Student: The target is puromycin-sensitive aminopeptidase from Anisakis simplex.

Target sequence: MKDVKTLMSSWTKQMGFPLVSVQQTVDGNKRVLKLTQKRFIADGTADENNSVWQVPITASTSADPSVIKHRMLMKEREQEFVIEGVKPDEWLKVMM

Starting antibody Fv: VH: QVQLVQSGAEVKKPGSSVKVSCRASGGSLSNMVISWVRQAPGQGLEWMGGIFPFVGAAHYAQKFQGRVTITADASTSTAYMELSSLRSEDTAVYYCARLVLMLSVKRTHPTAILDYWGQGTLVTVSS VL: AIRMTQSPSSVSASVGDRVTITCRASQSIHYLLAWYQQKPGKAPKLLIYSGDVLESGVPSRFSGSGSGTDFTLTISSLQPEDFATYYCQQSLSSELTFGPGTKVDIK

This is the structural model for those sequences.
């Protein structure tokens, strides 16, 4: 169970912000999302501190576009989430 | 349903600043990435920057770096765009819009798109 | 920043015509391209994402194609409500960029 303090601490203590990329693999009605994050620094400087944020991730589908049905917390540099119950003809919207 | 409602039209003098607001309803601003896009009369769309309101971190198009400031206030569910040192060529309609990552079954990578747009705010810069 | 161009800048067409609009990116963007429609006085509306995927509720006469640097939006049989300006937008980079637009006018 995550602590609200820990989530806020990861954001306030690290310079820059997370740039999150998403890759999808489809398995029937499942969408497997592979998320990776890296520090975005406006001057192009490499991330010497190997920064990792706790990033709230939410998703909705075309079945009920106004409803957030999936909530996830990305805690690692690279992490997978399995989203079930998404039909092949439905879009998935991911929000951060 | 998410709605983005913007502040009203403004008339500004050269050299001044303008701050346009964008209030989100039907969802929490902390769950949205908000972009700002402008359109001069008869011209195309120009992305100015965006904000991750949860952190308050903003990212700007290089053209506007140094003149634009994008902020958010989670308590009022409102994002702001402030453009300084206004000139006549800054006359435009300014839109806020929600950025989402859109995935179809046939793609491994999402397309970032702007799905909900505010109604636009006309800013006229004239002496 | 990734530069986007569109052609033609404008086209005059009649109801029922097939209209083709092209968009070119200054570098490969794979399929990471969206198309928007904008009518005067209105905000843009998403038509197509991921190069060729139709947004929900968009009529099937709209289609997208292409990948890499060259993309096409096609309206198979132009309708009165399709007279508008069309924009492409890349999302490979975090600095989003739009094409300059293609205006579709009544002939």
């Amino acid at each position: 169970m995550k602590d609200v303090k820990t989530l806020m601490s990861s954001w306030t203590k690290q310079m820059g912000f997370p740039l999150v990329s998403v890759q999808q693999t489809v398995d029937g009605n499942k969408r497997v999302l592979k998320l990776t994050q890296k520090r975005f620094i406006a001057d192009g400087t490499a991330d010497e501190n190997n920064s990792v944020w706790q990033v709230p991730i939410t998703a909705s589908t075309s079945a009920d576009p106004s409803v957030i049905k999936h909530r996830m917390l990305m805690k690692e540099r690279e992490q997978e989430f399995v989203i079930e119950g998404v039909k092949p003809d439905e879009w998935l919207k991911v929000m951060m | 349903q998410v709605q983005l409602v913007q502040s009203g039209a403004e008339v500004k003098k050269p050299g001044s600043s303008v701050k346009v607001s964008c209030r989100a309803s039907g969802g929490s601003l902390s769950n949205m990435v908000i972009s700002w896009v402008r359109q001069a009369p008869g011209q195309g769309l120009e992305w100015m920057g965006g904000i991750f309101p949860f952190v308050g971190a903003a990212h700007y198009a290089q053209k506007f770096q140094g003149r634009v400031t994008i902020t958010a206030d989670a308590s009022t569910s409102t994002a702001y765009m402030e453009l300084s040192s206004l000139r006549s060529e800054d006359t435009a309609v300014y839109y806020c819009a929600r950025l989402v990552l859109m995935l179809s079954v046939k793609r491994t990578h999402p397309t970032a798109i702007l799905d909900y747009w505010g109604q636009g705010t006309l800013v006229t810069v004239s002496s | 920043a990734i530069r986007m161009t569109q052609s033609p800048s404008s086209v005059s067409a009649s109801v029922g015509d097939r209209v083709t609009i092209t968009c070119r990116a200054s570098q490969s963007i794979h399929y990471l391209l969206a198309w928007y429609q904008q009518k005067p006085g209105k905000a843009p509306k998403l038509l197509i994402y991921s190069g060729d995927v139709l947004e929900s509720g968009v009529p099937s006469r709209f289609s997208g194609s292409g990948s890499g640097t060259d993309f096409t939006l096609t309206i198979s049989s132009l309708q009165p409500e399709d007279f508008a300006t069309y924009y492409c937008q890349q999302s490979l980079s975090s600095e989003l960029t739009f094409g300059p637009g293609t205006k579709v006018d009544i002939k």

Tutor: None of these binders has been made or tested, so every structure and outcome is a prediction.

Student: Numbering each chain sequentially, H:Val100 in CDR-H3 rests against target Lys93 and Met95. What does H:V100L do?

Tutor: It is predicted to weaken binding greatly, leaving no reliable model of the complex. Leucine is longer and branches farther out, so it may not fit valine's space.

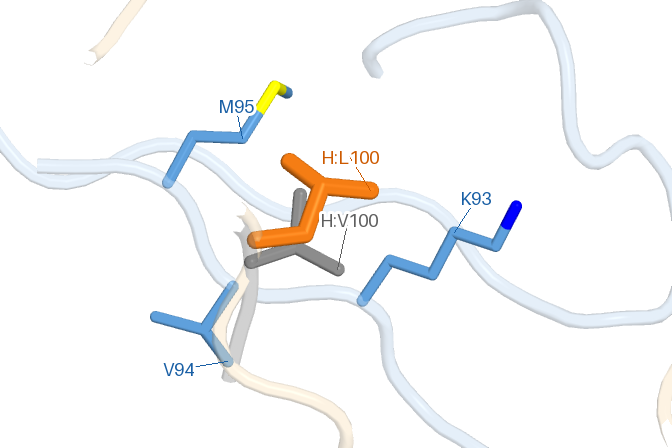
H:V100L beside target Lys93 and Met95, with the old side chain gray, the new one orange and target residues blue. In every panel, a dashed line is a polar contact in that particular model; some don't hold up in repeat predictions, and the text doesn't count them.

Student: What about H:S30R, H:R98K and H:V105S together? H:Ser30 grazes target Met96, H:Arg98 lies near the like-charged target Lys93, and H:Val105 touches target Val26 and Pro88.

Tutor: Predicted binding is about unchanged, so the starting design remains the parent. H:Arg30 still grazes Met96, H:Lys98 meets target Met95, and H:Ser105 keeps valine's partners while hydrogen bonding to the Pro88 backbone. H:Asp115 stops packing against Lys93, so gains and losses may cancel.

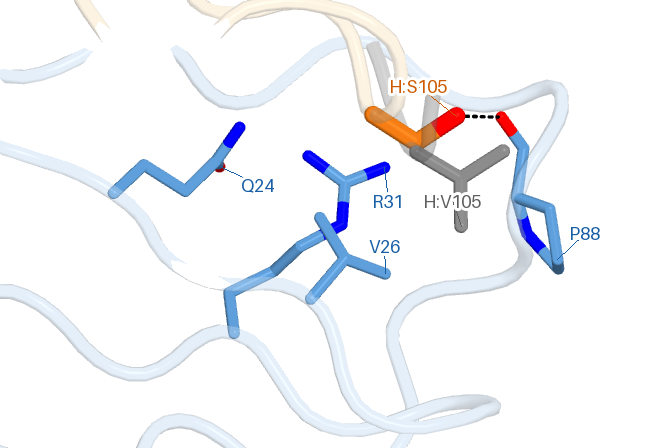
H:V105S near target Val26 and Pro88.

Student: And H:S30L, H:L103Y and L:Y49S? H:Leu103 contacts target Gln24 and Leu92, pairing backbones with the latter. H:Ser30 and framework L:Tyr49 only brush target Met96 and Trp91, respectively.

Tutor: By the model, this design is far less likely to bind, and its placement is uncertain. Tyrosine may be too bulky for the H:Leu103 site, but no swap is isolated.

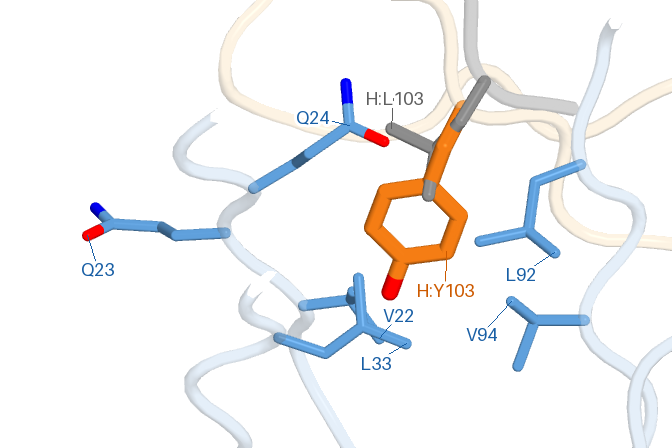
H:L103Y overlaid on the parent's pose, near target Gln24 and Leu92.

Student: H:Met102 in CDR-H3 lies against target Trp91 and Lys93. How does H:M102Q fare?

Tutor: It is predicted to strengthen binding, and this design becomes the parent. Glutamine touches the same residues, so the contacts don't explain the gain. Perhaps a polar amide suits a spot beside a charged lysine better than methionine does.

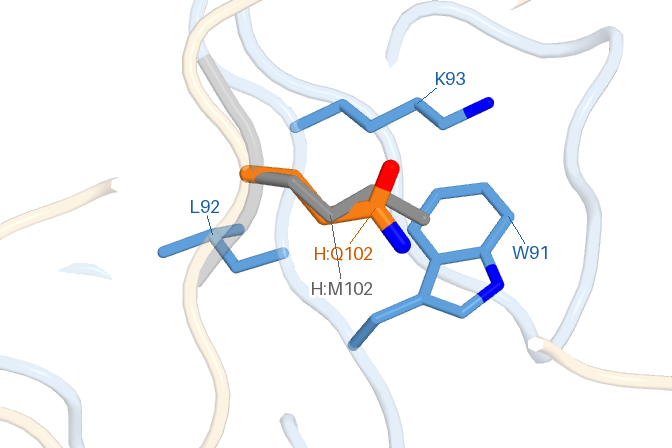
H:M102Q beside target Trp91 and Lys93.

Student: In CDR-H1, H:Asn31 touches target Ile68. What happens with H:N31E?

Tutor: The model finds binding about as likely as before, and the swap is set aside. Glutamate leaves Ile68 to touch target Thr58 and form a salt bridge with target Arg71. The cost of stripping water from those charges may offset their attraction.

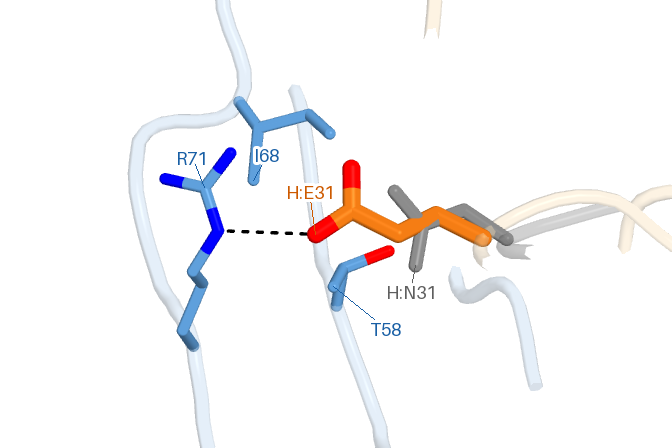
H:N31E with target Thr58, Ile68 and Arg71.

Student: L:Val53 in CDR-L2 has no consistent contact with the target. Does L:V53T matter?

Tutor: It is predicted to weaken binding. Threonine makes no lasting contact either, but CDR-H3 changes partners. H:Gln102 trades packing against target Trp91 and Lys93 for a hydrogen bond to the target Leu92 backbone, while H:Val105 leaves target Val26 and gains Asp89 and Glu90. The effect therefore seems indirect.

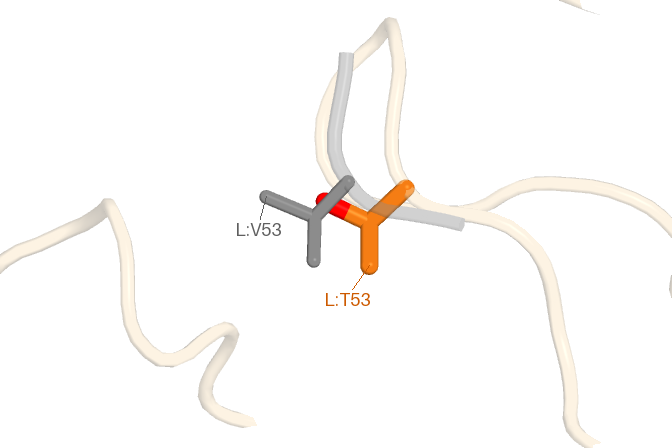
L:V53T, with no target residue close enough to draw.

Student: Suppose we combine H:R98K, H:V105A and H:P110L. H:Arg98 is near target Lys93, H:Val105 meets target Val26 and Pro88, and H:Pro110 sits on target Val22.

Tutor: Predicted binding falls sharply, with no dependable bound arrangement. Losing proline's rigidity could unsettle the loop, and alanine offers less packing surface, though the swaps can't be separated.

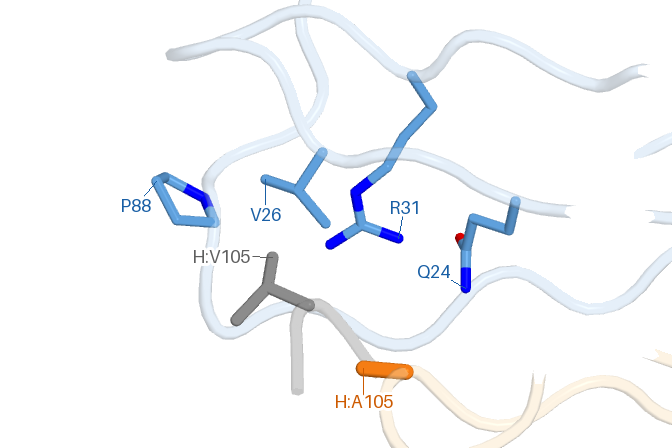
H:V105A near target Val26 and Pro88.

Student: What does H:L103A do alone, where leucine touches target Gln24 and Leu92?

Tutor: It makes binding much less likely, by the model, and no convincing complex emerges. Alanine could still offer the backbone hydrogen bond to Leu92, which suggests that leucine's hydrophobic side chain anchors the loop.

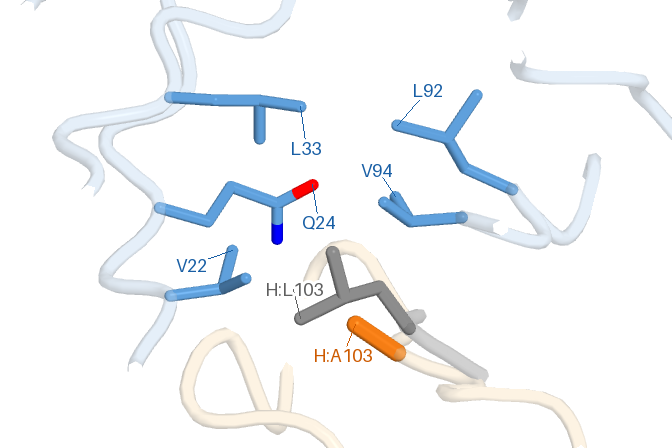
H:L103A overlaid on the parent's pose, near target Gln24, Leu33 and Leu92.

Student: H:Asp115 in CDR-H3 lies against target Lys93 and forms a salt bridge with it. What about H:D115F?

Tutor: A large weakening is predicted, and the antibody can't be placed with confidence. Phenylalanine removes the negative charge and adds bulk. That probably leaves Lys93 without a partner, close to the positive H:Arg98.

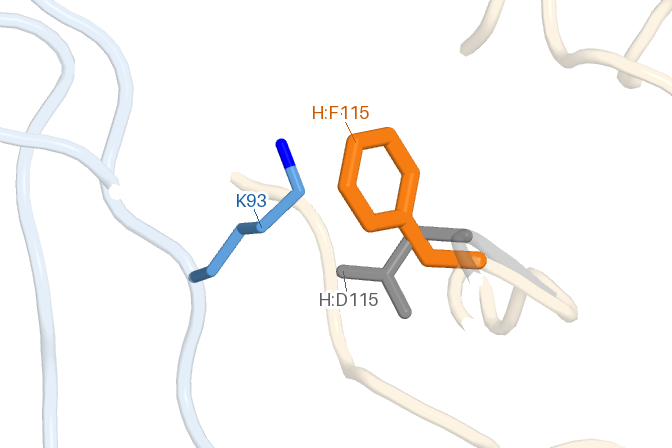
H:D115F beside target Lys93.

Student: Consider H:R98N, H:L103G and H:T108G. H:Arg98 neighbors target Lys93, H:Leu103 contacts target Gln24 and Leu92, and H:Thr108 pairs backbones with Gln24.

Tutor: The model rates this design far less likely to bind and gives no trustworthy contacts. Two glycines could loosen the loop. Losing the leucine might be enough, given the alanine result, but each swap's share is unknown.

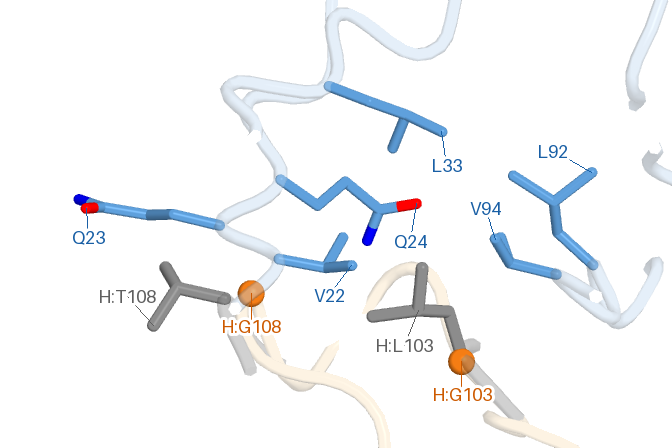
H:L103G and H:T108G overlaid on the parent's pose, near target Gln23, Gln24 and Leu92.

Student: H:Leu101 pairs backbones with target Val94 and packs against it and target Met96. What follows from H:L101G?

Tutor: Binding is predicted to weaken. Glycine keeps the backbone hydrogen bond but loses both packing contacts. Pairing with this target strand apparently works better with a hydrophobic side chain supporting it.

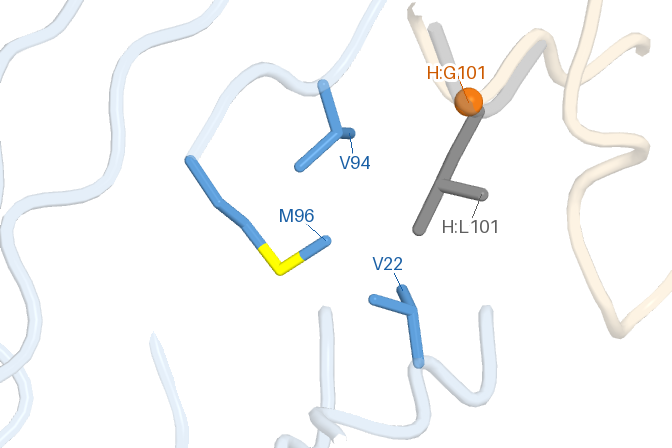
H:L101G near target Val94 and Met96.

Student: H:Arg107 hydrogen bonds through its backbone to target Gln24. How does H:R107P do?

Tutor: Binding becomes far less likely in the model, which settles on no clear pose. Proline lacks a backbone amide hydrogen and restricts the chain's angles, so it may break that bond or distort the loop.

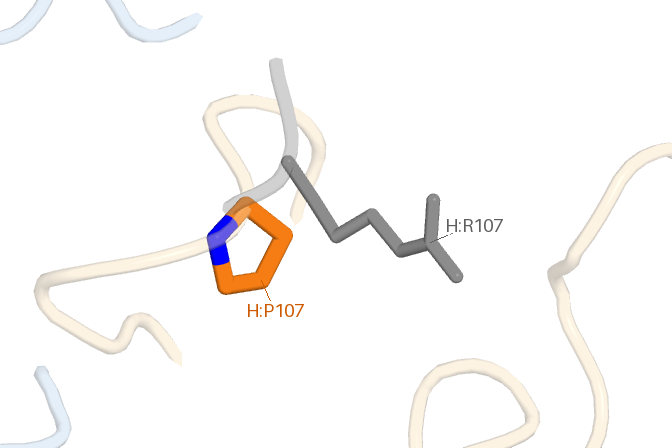
H:R107P overlaid on the parent's pose, with no target residue close enough to draw.

Student: What of H:M32K, H:L103Q and L:S56P? H:Met32 has no regular target partner, H:Leu103 meets target Gln24 and Leu92, and L:Ser56 hydrogen bonds to target Trp91.

Tutor: Together they are predicted to weaken binding severely, leaving the interface unresolved. Polar glutamine may be a poor substitute for leucine, and proline removes serine's hydroxyl, but any of the three could contribute.

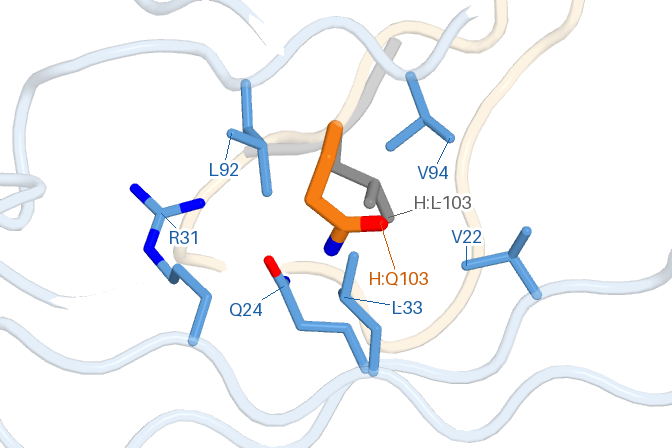
H:L103Q overlaid on the parent's pose, near target Gln24, Leu33 and Leu92.

Student: And H:N31E, H:V105P and H:H109L? H:Asn31 touches target Ile68, H:Val105 meets target Val26 and Pro88, and H:His109 rests on target Gln23.

Tutor: This design is more likely to bind, by the model, and becomes the parent. H:Glu31 forms a salt bridge with target Arg71, H:Pro105 lies against target Asp89, Glu90 and Trp91, and H:Leu109 keeps the Gln23 contact, now joined by H:Thr108. Meanwhile H:Gln102 loses its packing against target Trp91 and Lys93, and H:Asp115 keeps only its salt bridge. Proline may stiffen the loop in a useful shape. Since H:N31E alone changes little, the gain probably needs at least one of the other swaps.

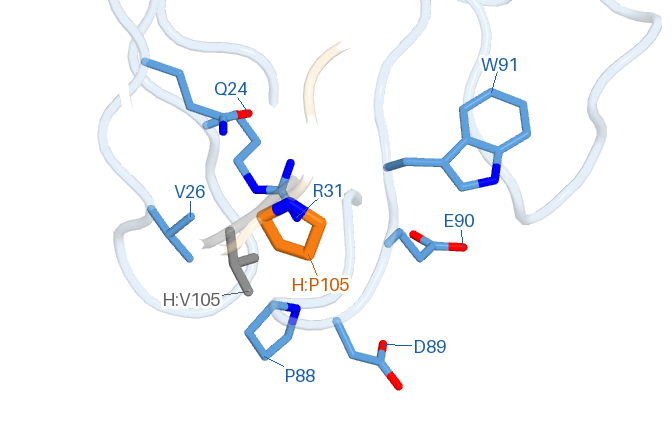
H:V105P near target Pro88, Asp89, Glu90 and Trp91.

Student: The backbone of H:Ser104 hydrogen bonds to target Gln24. What does H:S104A change?

Tutor: Predicted binding holds about level, and the parent stays. Alanine makes the same backbone bond, so the hydroxyl appears dispensable.

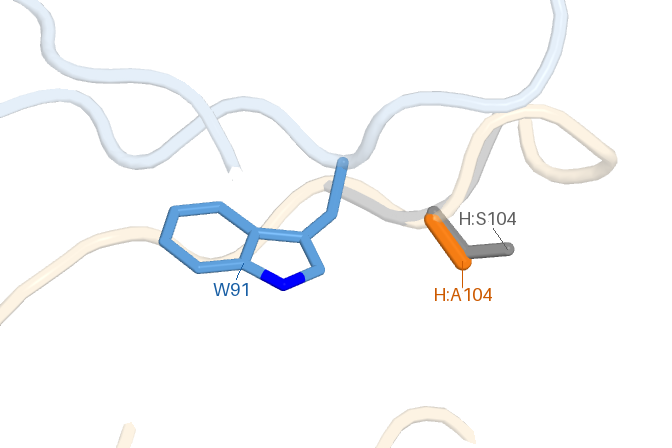
H:S104A near target Trp91.

Student: How about H:F52V, H:V55P and H:L103G? In this parent, H:Phe52 and H:Val55 of CDR-H2 touch Trp11 on a target helix, while H:Leu103 still contacts target Gln24 and Leu92.

Tutor: Much weaker binding is predicted, without a credible docked structure. The CDR-H2 swaps may disturb packing around Trp11, but losing the leucine could account for the result by itself.

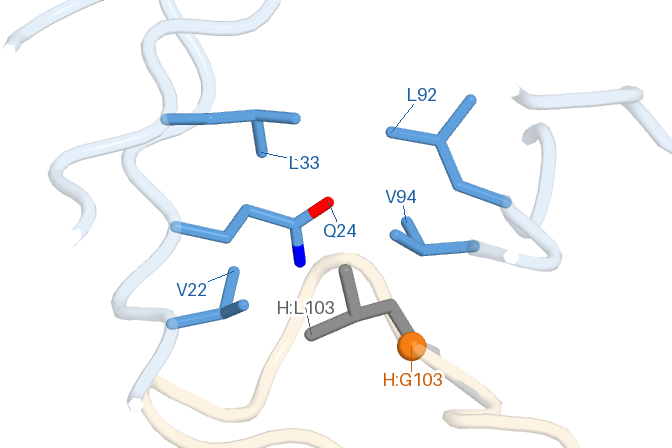
H:L103G overlaid on the parent's pose, near target Gln24, Leu92 and Val94.

Student: Which design comes out best overall?

Tutor: The one carrying H:N31E, H:M102Q, H:V105P and H:H109L, which is predicted to bind more strongly than the start.

Its sequence: VH: QVQLVQSGAEVKKPGSSVKVSCRASGGSLSEMVISWVRQAPGQGLEWMGGIFPFVGAAHYAQKFQGRVTITADASTSTAYMELSSLRSEDTAVYYCARLVLQLSPKRTLPTAILDYWGQGTLVTVSS VL: AIRMTQSPSSVSASVGDRVTITCRASQSIHYLLAWYQQKPGKAPKLLIYSGDVLESGVPSRFSGSGSGTDFTLTISSLQPEDFATYYCQQSLSSELTFGPGTKVDIK

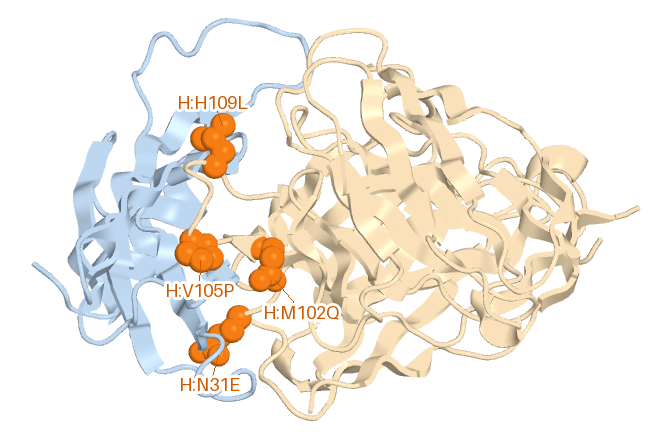
The final complex, with the target pale blue, the binder pale orange and side chains that differ from the start as orange spheres.

Student: What does this target want from a binder?

Tutor: The predictions favor a CDR-H3 that pairs its backbone with target strand residues Gln24, Leu92 and Val94, supported by well-sized hydrophobic side chains: H:Val100, H:Leu101 and H:Leu103. They also favor negative H:Asp115 opposite target Lys93, and glutamine over methionine at H:102. H:Glu31, H:Pro105 and H:Leu109 are favored as a set, while H:104 accepts serine or alanine. CDR-H2 adds largely aromatic and hydrophobic packing against target Trp11 and Phe17, though no design isolates its value.

The predictions argue against enlarging H:Val100 to leucine, stripping the H:Leu101 side chain, or putting proline at H:107 or phenylalanine at H:115. Every design that replaces H:Leu103 is much less likely to bind in the model, and even L:Val53, without a steady contact of its own, is preferred to threonine.